# Reshaping a minibinder against a bacterial DUF3598 protein

The target is a bacterial protein containing a DUF3598 domain. Its binding site is a largely hydrophobic surface of beta strands and adjoining loops, dotted with charged side chains.

Target sequence: MTSLRERLGSVTGVWEGVYTHLTPAGAVLETYGSRQETRLEGDHWYERIIYRRPETEPQMLDFRARFDSDDDLVFGSADFQGRARLVDGRFLLFTYRWTAEPGVEVVELITFARDDYKSRLWKTFRDGRLEQVTVVEEHRVPGGVPEVWH

Starting binder: DEDYEEEIQDIVADLIQIINSADIPEDLTKKDKATLKDIARDLLEFLEDNGDDNEELIDAAQELLDALEEDPPDNSDIYIQLVDLIARLVSQ

Computed backbone of the complex, before any changes:
């Protein structure tokens, strides 16, 4: 049985993809490109995401998490709190919130269809009401090396 | 091609309705799976008639239908193919 640590270790590296934000009814709100860099060092997960919207400078966000166990990853910064676990050994279920956005919660499922392709679906809730659906597709960059940062 | 894009958007809307009621694979009902079969078959027919040079989208739709037709069906396989199909449809 694959642990969350083992699954996340298998998907480290560099990924490029497309984010699409949708209304709850499925109408497209926005589409833009992305780059994701992920590393696992000991008990620490490091993730950098670069959002590439066509008419703005790229926006970069860095995320840090720590394994509480082989099956439990926790993001616990002052600004961002979340937790990830594996469902059925096959899906990463990631729930999170931002401190600056009280009442907003996100539930994200990540699928790992192939070694070089993953997709993500997130539901954004405001005060318990579904406000937005986001779909992400990502392809592994062959030979990609994440930038080291701490 | 406005008619093509409109049909793709309608299919996305239908798939999103199912995803919105099914947070994890275990939430997929027998009715959801029957609806997904109908959608996948309709999409394949549409792509054959209008977009048969999009091999990756055709393959994604066929993979969803294949997962739905397994005996016994595996909700996790279905959910993987469903999310992947949605992702490909919206990224056109």
């Amino acid at each position: 049985m694959t642990s969350l640590r083992e699954r996340l270790g298998s998907v480290t590296g560099v990924w490029e993809g497309v984010y699409t934000h949708l209304t709850p009814a499925g109408a497209v709100l926005e589409t833009y490109g992305s780059r994701q860099e992920t590393r696992l060092e000991g008990d620490h997960w490091y993730e950098r995401i670069i959002y590439r919207r066509p008419e703005t400078e790229p926006q970069m966000l860095d995320f840090r998490a720590r394994f509480d166990s082989d099956d439990d990853l926790v993001f616990g910064s002052a600004d961002f709190q979340g937790r990830a676990r594996l469902v059925d050994g096959r899906f990463l279920l990631f729930t999170y919130r931002w401190t600056a956005e009280p009442g907003v919660e996100v539930v994200e499922l990540i699928t790992f269809a192939r070694d070089d392709y993953k997709s993500r679906l997130w539901k954004t809730f405001r005060d318990g009401r579904l406000e937005q659906v986001t779909v992400v597709e990502e392809h592994r960059v062959p030979g990609g090396v994440p930038e080291v940062w701490h | 091609d406005e008619d093509y894009e409109e049909e793709i958007q309608d299919i996305v809307a239908d798939l999103i309705q199912i995803i919105n009621s099914a947070d994890i694979p275990e939430d997929l009902t027998k009715k959801d799976k029957a609806t997904l079969k109908d959608i996948a078959r309709d999409l394949l027919e549409f792509l054959e008639d209008n977009g048969d040079d999009n091999e990756e989208l055709i393959d994604a739709a066929q993979e969803l239908l294949d997962a739905l037709e397994e005996d016994p069906p595996d909700n996790s396989d279905i959910y993987i193919q469903l999310v992947d199909l949605i992702a490909r449809l919206v990224s056109q």

The 92-residue binder met this site with helix 1, the loop after it, and helix 4 with its preceding loop. All structures and effects of sequence changes were computed, not measured. Each variant was built on the running best and compared with it.

## Ala13 to Val, Ala22 to Tyr

As a result of these swaps, predicted affinity fell sharply. In helix 1, Ala13 had grazed the target's Ala25, and valine also brushed Gly26. In the loop, Tyr22 turned a faint contact with the target's Lys123 into a backbone hydrogen bond. These contacts do not explain the loss.

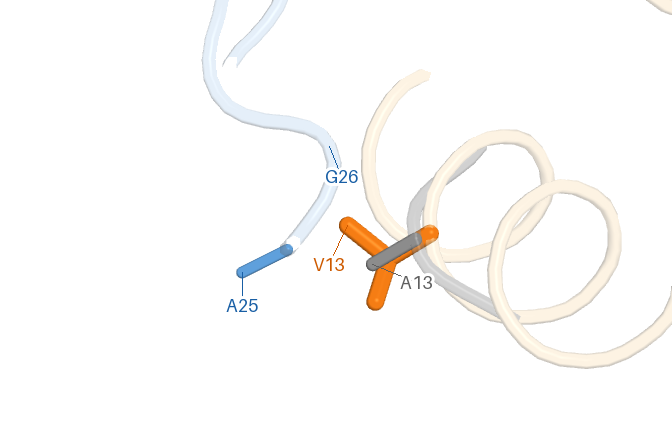
Ala13 to Val beside target Ala25 and Gly26, with the old side chain gray, the new one orange and target residues blue. Here and below, any dashes link polar atoms that lie close in one sampled model; the text goes by what most predictions agree on, which may be fewer bonds.

## Arg88 to Thr, Val90 to His

With this pair in helix 4, the binder was predicted to bind far less tightly, and it could not be placed reliably. Arg88 had sat near a like charge, the target's Arg114, while Val90 had packed against the target's Thr20 and Val135. A larger, polar histidine may fit that patch poorly.

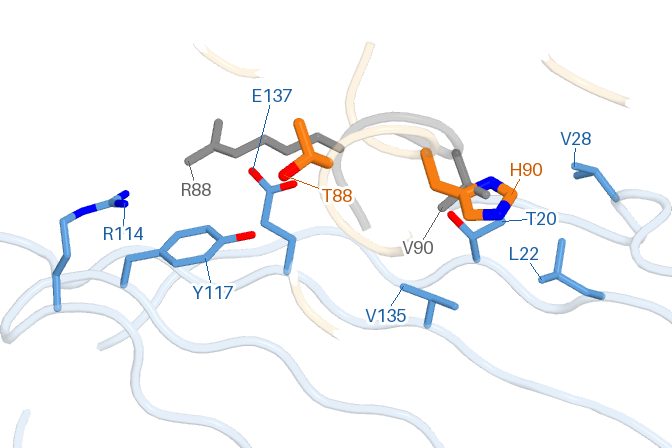
Arg88 to Thr and Val90 to His near target Thr20, Arg114, Val135 and Glu137.

## Val12 to Ile, Ile19 to Val, Ser76 to Asp, Ile86 to Leu

Predicted binding went up with these swaps, making this variant the running best. The pose shifted, and in helix 1, Ile12 rested on the target's Gly26, which valine had only grazed. Val19 and Leu86 kept their predecessors' contacts. In helix 4, Asp76 traded serine's hydrogen bond to the target's Asp88 for a salt bridge with Arg90. That bridge may outweigh repulsion from Asp88, though no swap was isolated.

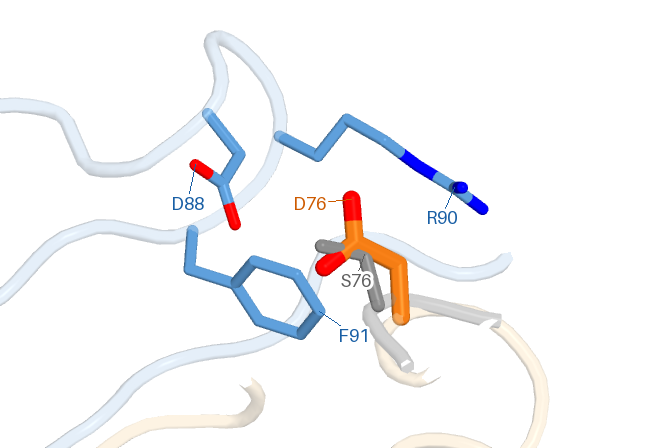
Ser76 to Asp beside target Asp88, Arg90 and Phe91.

## Asp76 to Trp, Val83 to Leu

Given these swaps, the binder was expected to bind much worse. In a shifted pose, Trp76 added contact with the target's Val87 but lost the bridge to Arg90. Leu83 lay against the target's Thr111 and Leu121, where valine had made only light contact. The added packing may not have repaid the lost charge pair.

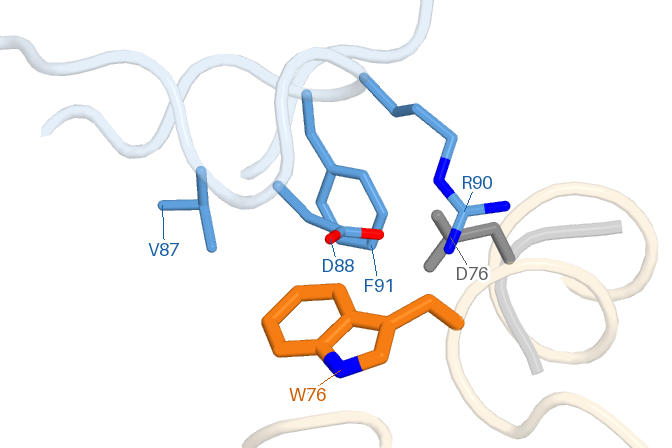
Asp76 to Trp beside target Val87, Asp88, Arg90 and Phe91.

## Leu86 to Asn, Val90 to Ile

These helix 4 changes greatly decreased predicted affinity. The pose moved, and Ile90 added the target's Val135 to its contacts with Thr20 and Leu22. Asn86, however, only skimmed Val135, which leucine had covered. A polar amide is probably a poor partner for that hydrophobic side chain.

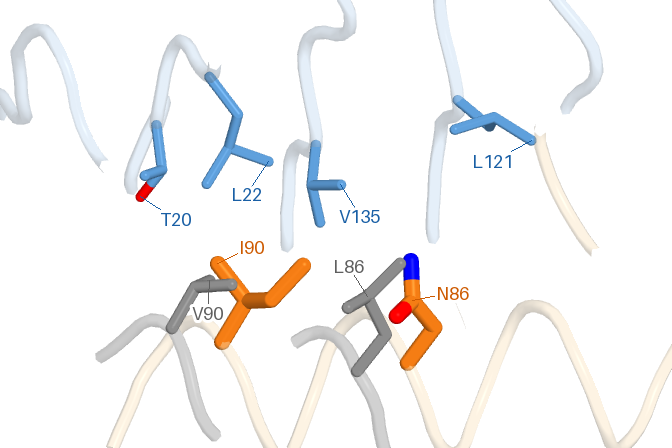
Leu86 to Asn and Val90 to Ile near target Thr20, Leu22, Leu121 and Val135.

## Gln9 to Leu, Ala22 to Gly, Pro25 to Ile, Ile80 to Leu

These swaps led to a steep drop in predicted affinity. Leu9 gave up a hydrogen bond to the backbone of the target's Gly26 and lay against Phe125 and Leu130 instead. Gly22 made no lasting contact. Positions 25 and 80 both left the target's Phe91 and merely brushed Arg85, suggesting that the binder had lost its original seating.

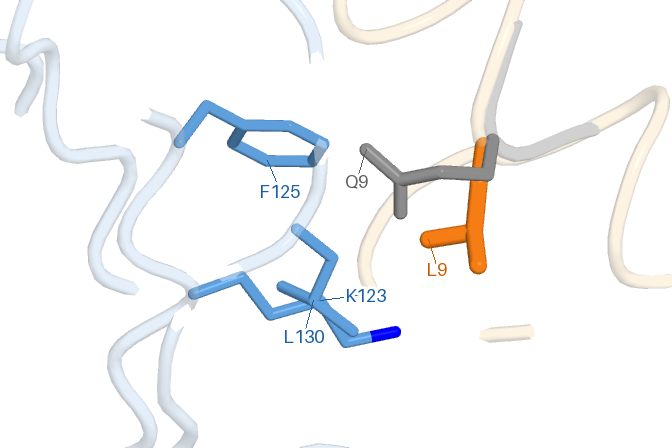
Gln9 to Leu near target Lys123, Phe125 and Leu130, with the old binder laid onto the new pose.

## Ile24 to Val

With this loop swap, the binder was predicted to bind about as tightly, and the running best stayed. Isoleucine had only grazed the target's Leu109, and valine made no steady contact, so there was probably little to lose. As the pose shifted, the binder's Val83 settled against the target's Thr111.

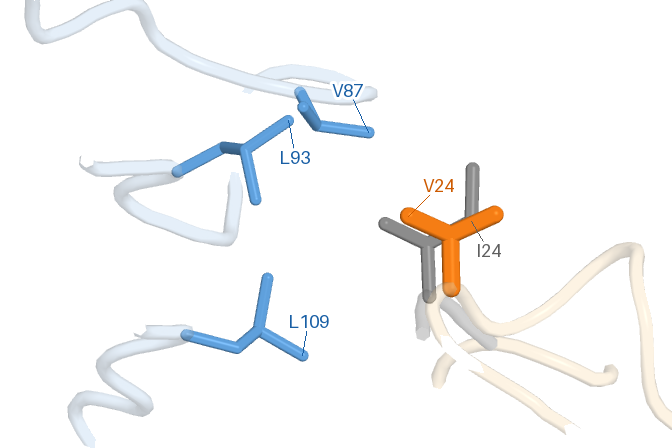
Ile24 to Val near target Val87, Leu93 and Leu109.

## Asn20 to Met

Modelled binding rose with this helix 1 swap, which joined the running best. Methionine lost asparagine's hydrogen bond to the backbone of the target's Pro24, but kept its own backbone bond to Lys123 and its packing on Leu130. The pose shifted, letting the binder's Gln9 bond to the backbone of the target's Ala25 and rest on Gly26 and Ala27. The gain may reflect this reseating.

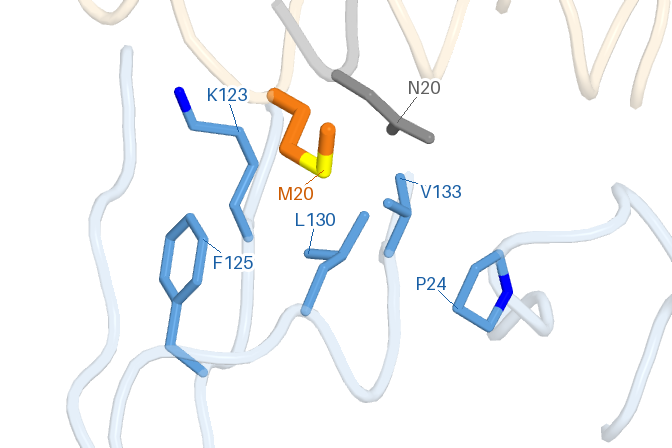
Asn20 to Met near target Pro24, Lys123, Phe125 and Leu130.

## Val19 to Phe, Ile24 to Leu, Asp74 to Ser, Tyr79 to Phe

Given this set, the binder was expected to bind worse. Phe19 and Leu24 kept the existing contacts, while Ser74 lost a faint one with the target's Arg90. In helix 4, Phe79 reached the target's Phe91 as well as Leu109. The binder's Met20 lost its backbone bond to the target's Lys123, perhaps disturbed by the bulky ring next door.

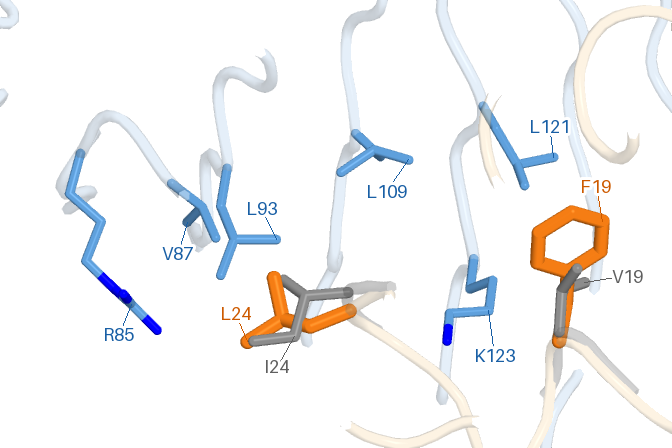
Val19 to Phe and Ile24 to Leu near target Val87, Leu93, Leu121 and Lys123.

## Gln9 to Ile, Val19 to Ile, Tyr79 to Ile, Ile80 to Thr

Together these changes greatly reduced predicted affinity and left the pose uncertain. They removed the amide that bonded to the target's Ala25, the ring against Leu109 and some hydrophobic surface against Phe91. Any of these losses could have contributed.

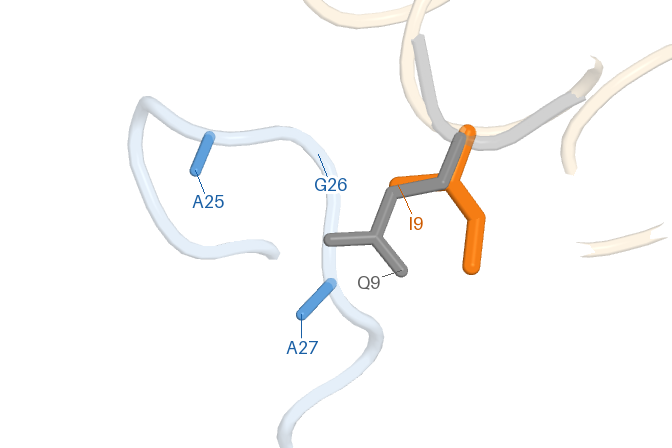
Gln9 to Ile beside target Ala25, Gly26 and Ala27, with the variant laid onto the earlier design's pose.

## Asp23 to Gln, Tyr79 to Phe, Arg88 to Phe, Val90 to Thr

As a result of these swaps, computed affinity fell markedly. Gln23 lost a salt bridge with the target's Lys123, and Phe88 lost one with Glu137. Thr90 retained only the target's Leu22, letting go of Thr20 and Val135, and the binder's Met20 lost its backbone bond. Phe79 again reached the target's Phe91, apparently too little compensation.

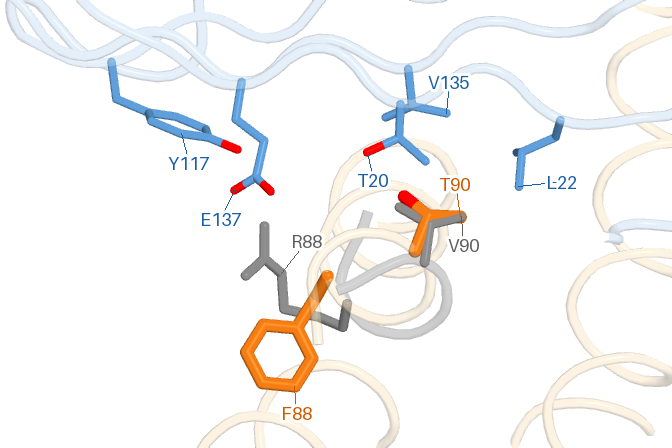
Arg88 to Phe and Val90 to Thr near target Thr20, Leu22, Val135 and Glu137.

## Met20 to Glu, Ala22 to Gly, Ile24 to Leu, Tyr79 to Trp

With these swaps, the binder was predicted to bind about as tightly, so none was kept. Glu20 and Leu24 preserved the earlier contacts, and Gly22 formed a backbone bond to the target's Lys123. Trp79 spanned the target's Phe91, Leu109 and Leu121, where tyrosine had covered only Leu109. Gains and costs may have cancelled, although the contacts show no clear cost.

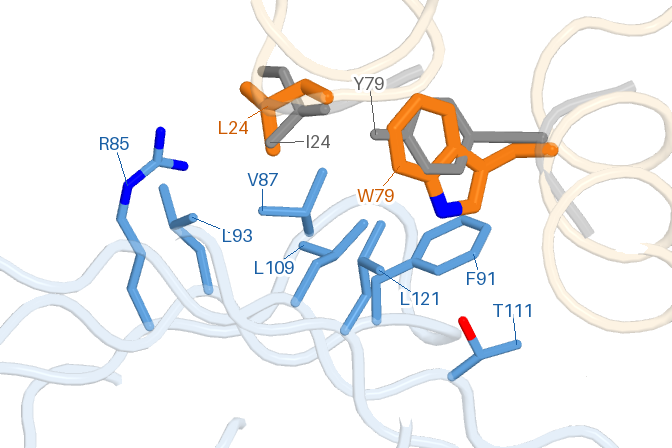
Ile24 to Leu and Tyr79 to Trp near target Val87, Phe91, Leu93, Leu109 and Leu121.

## Gln9 to Tyr, Pro25 to Phe, Tyr79 to Val, Arg88 to Leu

Predicted binding went far down with this combination, and no dependable pose emerged. The replaced residues had engaged the target's Ala25, Phe91, Leu109 and Glu137, respectively. With so much of the interface altered, no single cause can be identified.

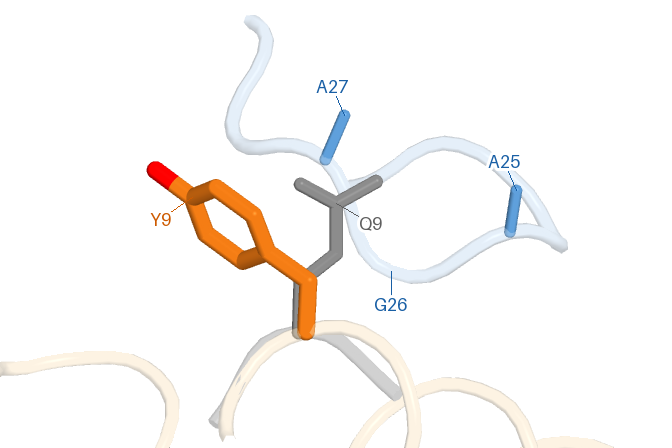
Gln9 to Tyr beside target Ala25, Gly26 and Ala27, with the variant laid onto the earlier design's pose.

## Asp23 to Gly, Asp76 to Gln

Given this pair, the binder was expected to bind much worse, and its position was unresolved. The aspartates had formed salt bridges with the target's Lys123 and Arg90, respectively. Neither replacement carries a charge, so two anchors were probably lost together.

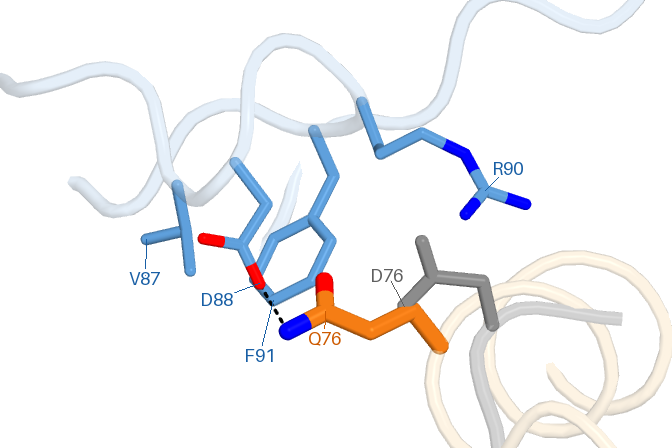
Asp76 to Gln near target Asp88, Arg90 and Phe91.

## Met20 to Arg, Asp74 to Glu, Asp76 to Asn, Arg88 to Met

These changes strongly decreased modelled affinity. Arg20 stayed on the target's Leu130 but lost the backbone bond to Lys123, whose positive charge may repel it. Glu74 and Met88 held no steady contacts, ending the latter position's bridge to the target's Glu137. Asn76 exchanged its bridge to the target's Arg90 for a hydrogen bond to Asp88, possibly a poor trade.

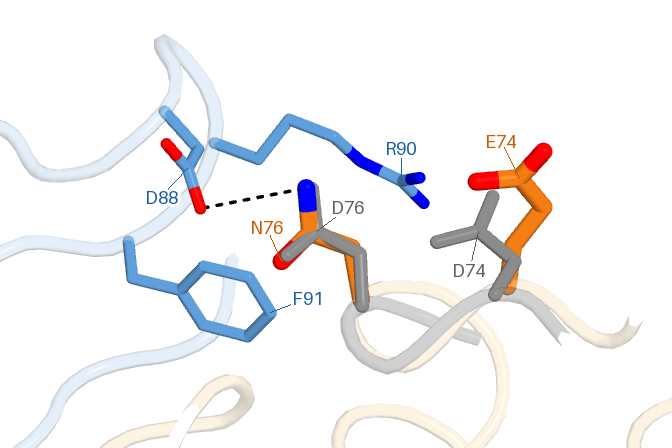
Asp74 to Glu and Asp76 to Asn near target Asp88, Arg90 and Phe91.

## Ala13 to Leu, Val19 to Ser, Ile80 to Val, Leu86 to Phe

These swaps brought a large fall in predicted affinity. Leu13 and Val80 kept their contacts, and Phe86 spread from the target's Val135 onto Leu121 and Val133. Small, polar Ser19, however, no longer covered Leu121. The binder's Gln9, Ile16 and Met20 also lost contacts, suggesting that helix 1 sat less snugly.

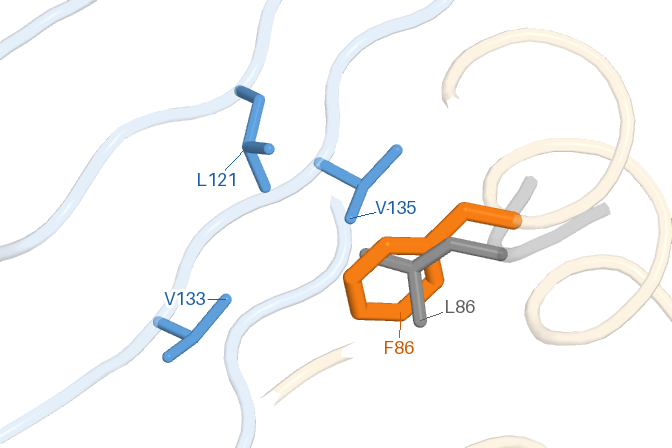
Leu86 to Phe beside target Leu121, Val133 and Val135.

## Asp52 to Val, Tyr79 to Trp

With this pair, the binder was predicted to bind more tightly and became the running best. Loop position 52 had no steady target contact before or after. Trp79 again extended from the target's Leu109 to Phe91 and Leu121, and the binder's Ala22 gained a backbone bond to the target's Lys123. The broad indole ring plausibly helped, but it was never tested alone.

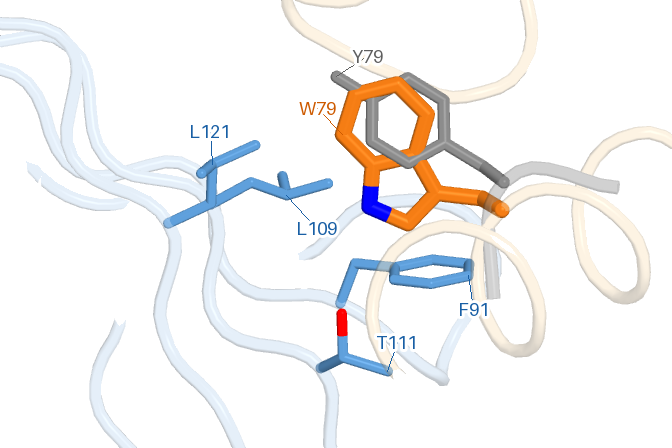
Tyr79 to Trp beside target Phe91, Leu109, Thr111 and Leu121.

## The resulting design

That variant was the overall best, with a confidently modelled interface and far better predicted binding than the start. It carried Ile12, Val19, Met20, Val52, Asp76, Trp79 and Leu86.

Final binder: DEDYEEEIQDIIADLIQIVMSADIPEDLTKKDKATLKDIARDLLEFLEDNGVDNEELIDAAQELLDALEEDPPDNDDIWIQLVDLLARLVSQ

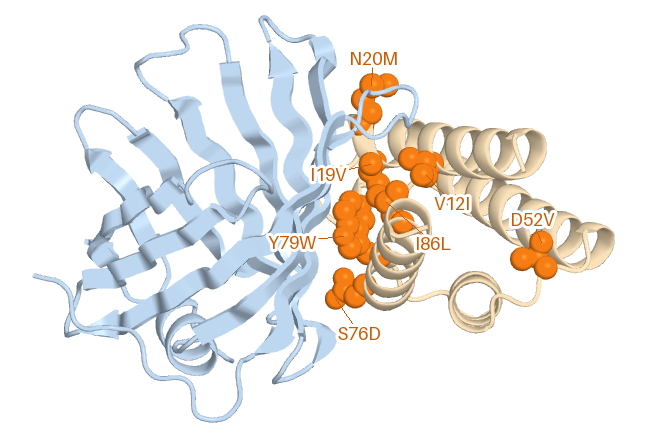
The final complex, with the target pale blue, the binder pale orange and side chains that differ from the start as orange spheres.

## What this target wants from a binder

The predictions favor a hydrophobic center, with a broad aromatic at binder position 79 over the target's Phe91, Leu109 and Leu121. Around it, the binder's Pro25 and Ile80 met the target's Phe91, Val19 met Leu121, Met20 met Leu130, and Leu86 and Val90 met Val135.

They also favor complementary charges: acids at binder positions 23, 76 and 77 for the target's Lys123 and Arg90, and arginine at 88 for its Glu137. Hydrogen bonds completed the fit, from the binder's Gln9 to the target's Ala25 backbone, and from the binder's backbone at 19, 20 and 22 to the target's Lys123.

The predictions argue against removing those charge pairs, replacing the binder's Gln9 or Pro25, or putting polar side chains at 19, 86 or 90. Those swaps all came in groups, so each warning is an inference. Extra bulk offered no guarantee either, since several variants gained packing yet lost predicted affinity.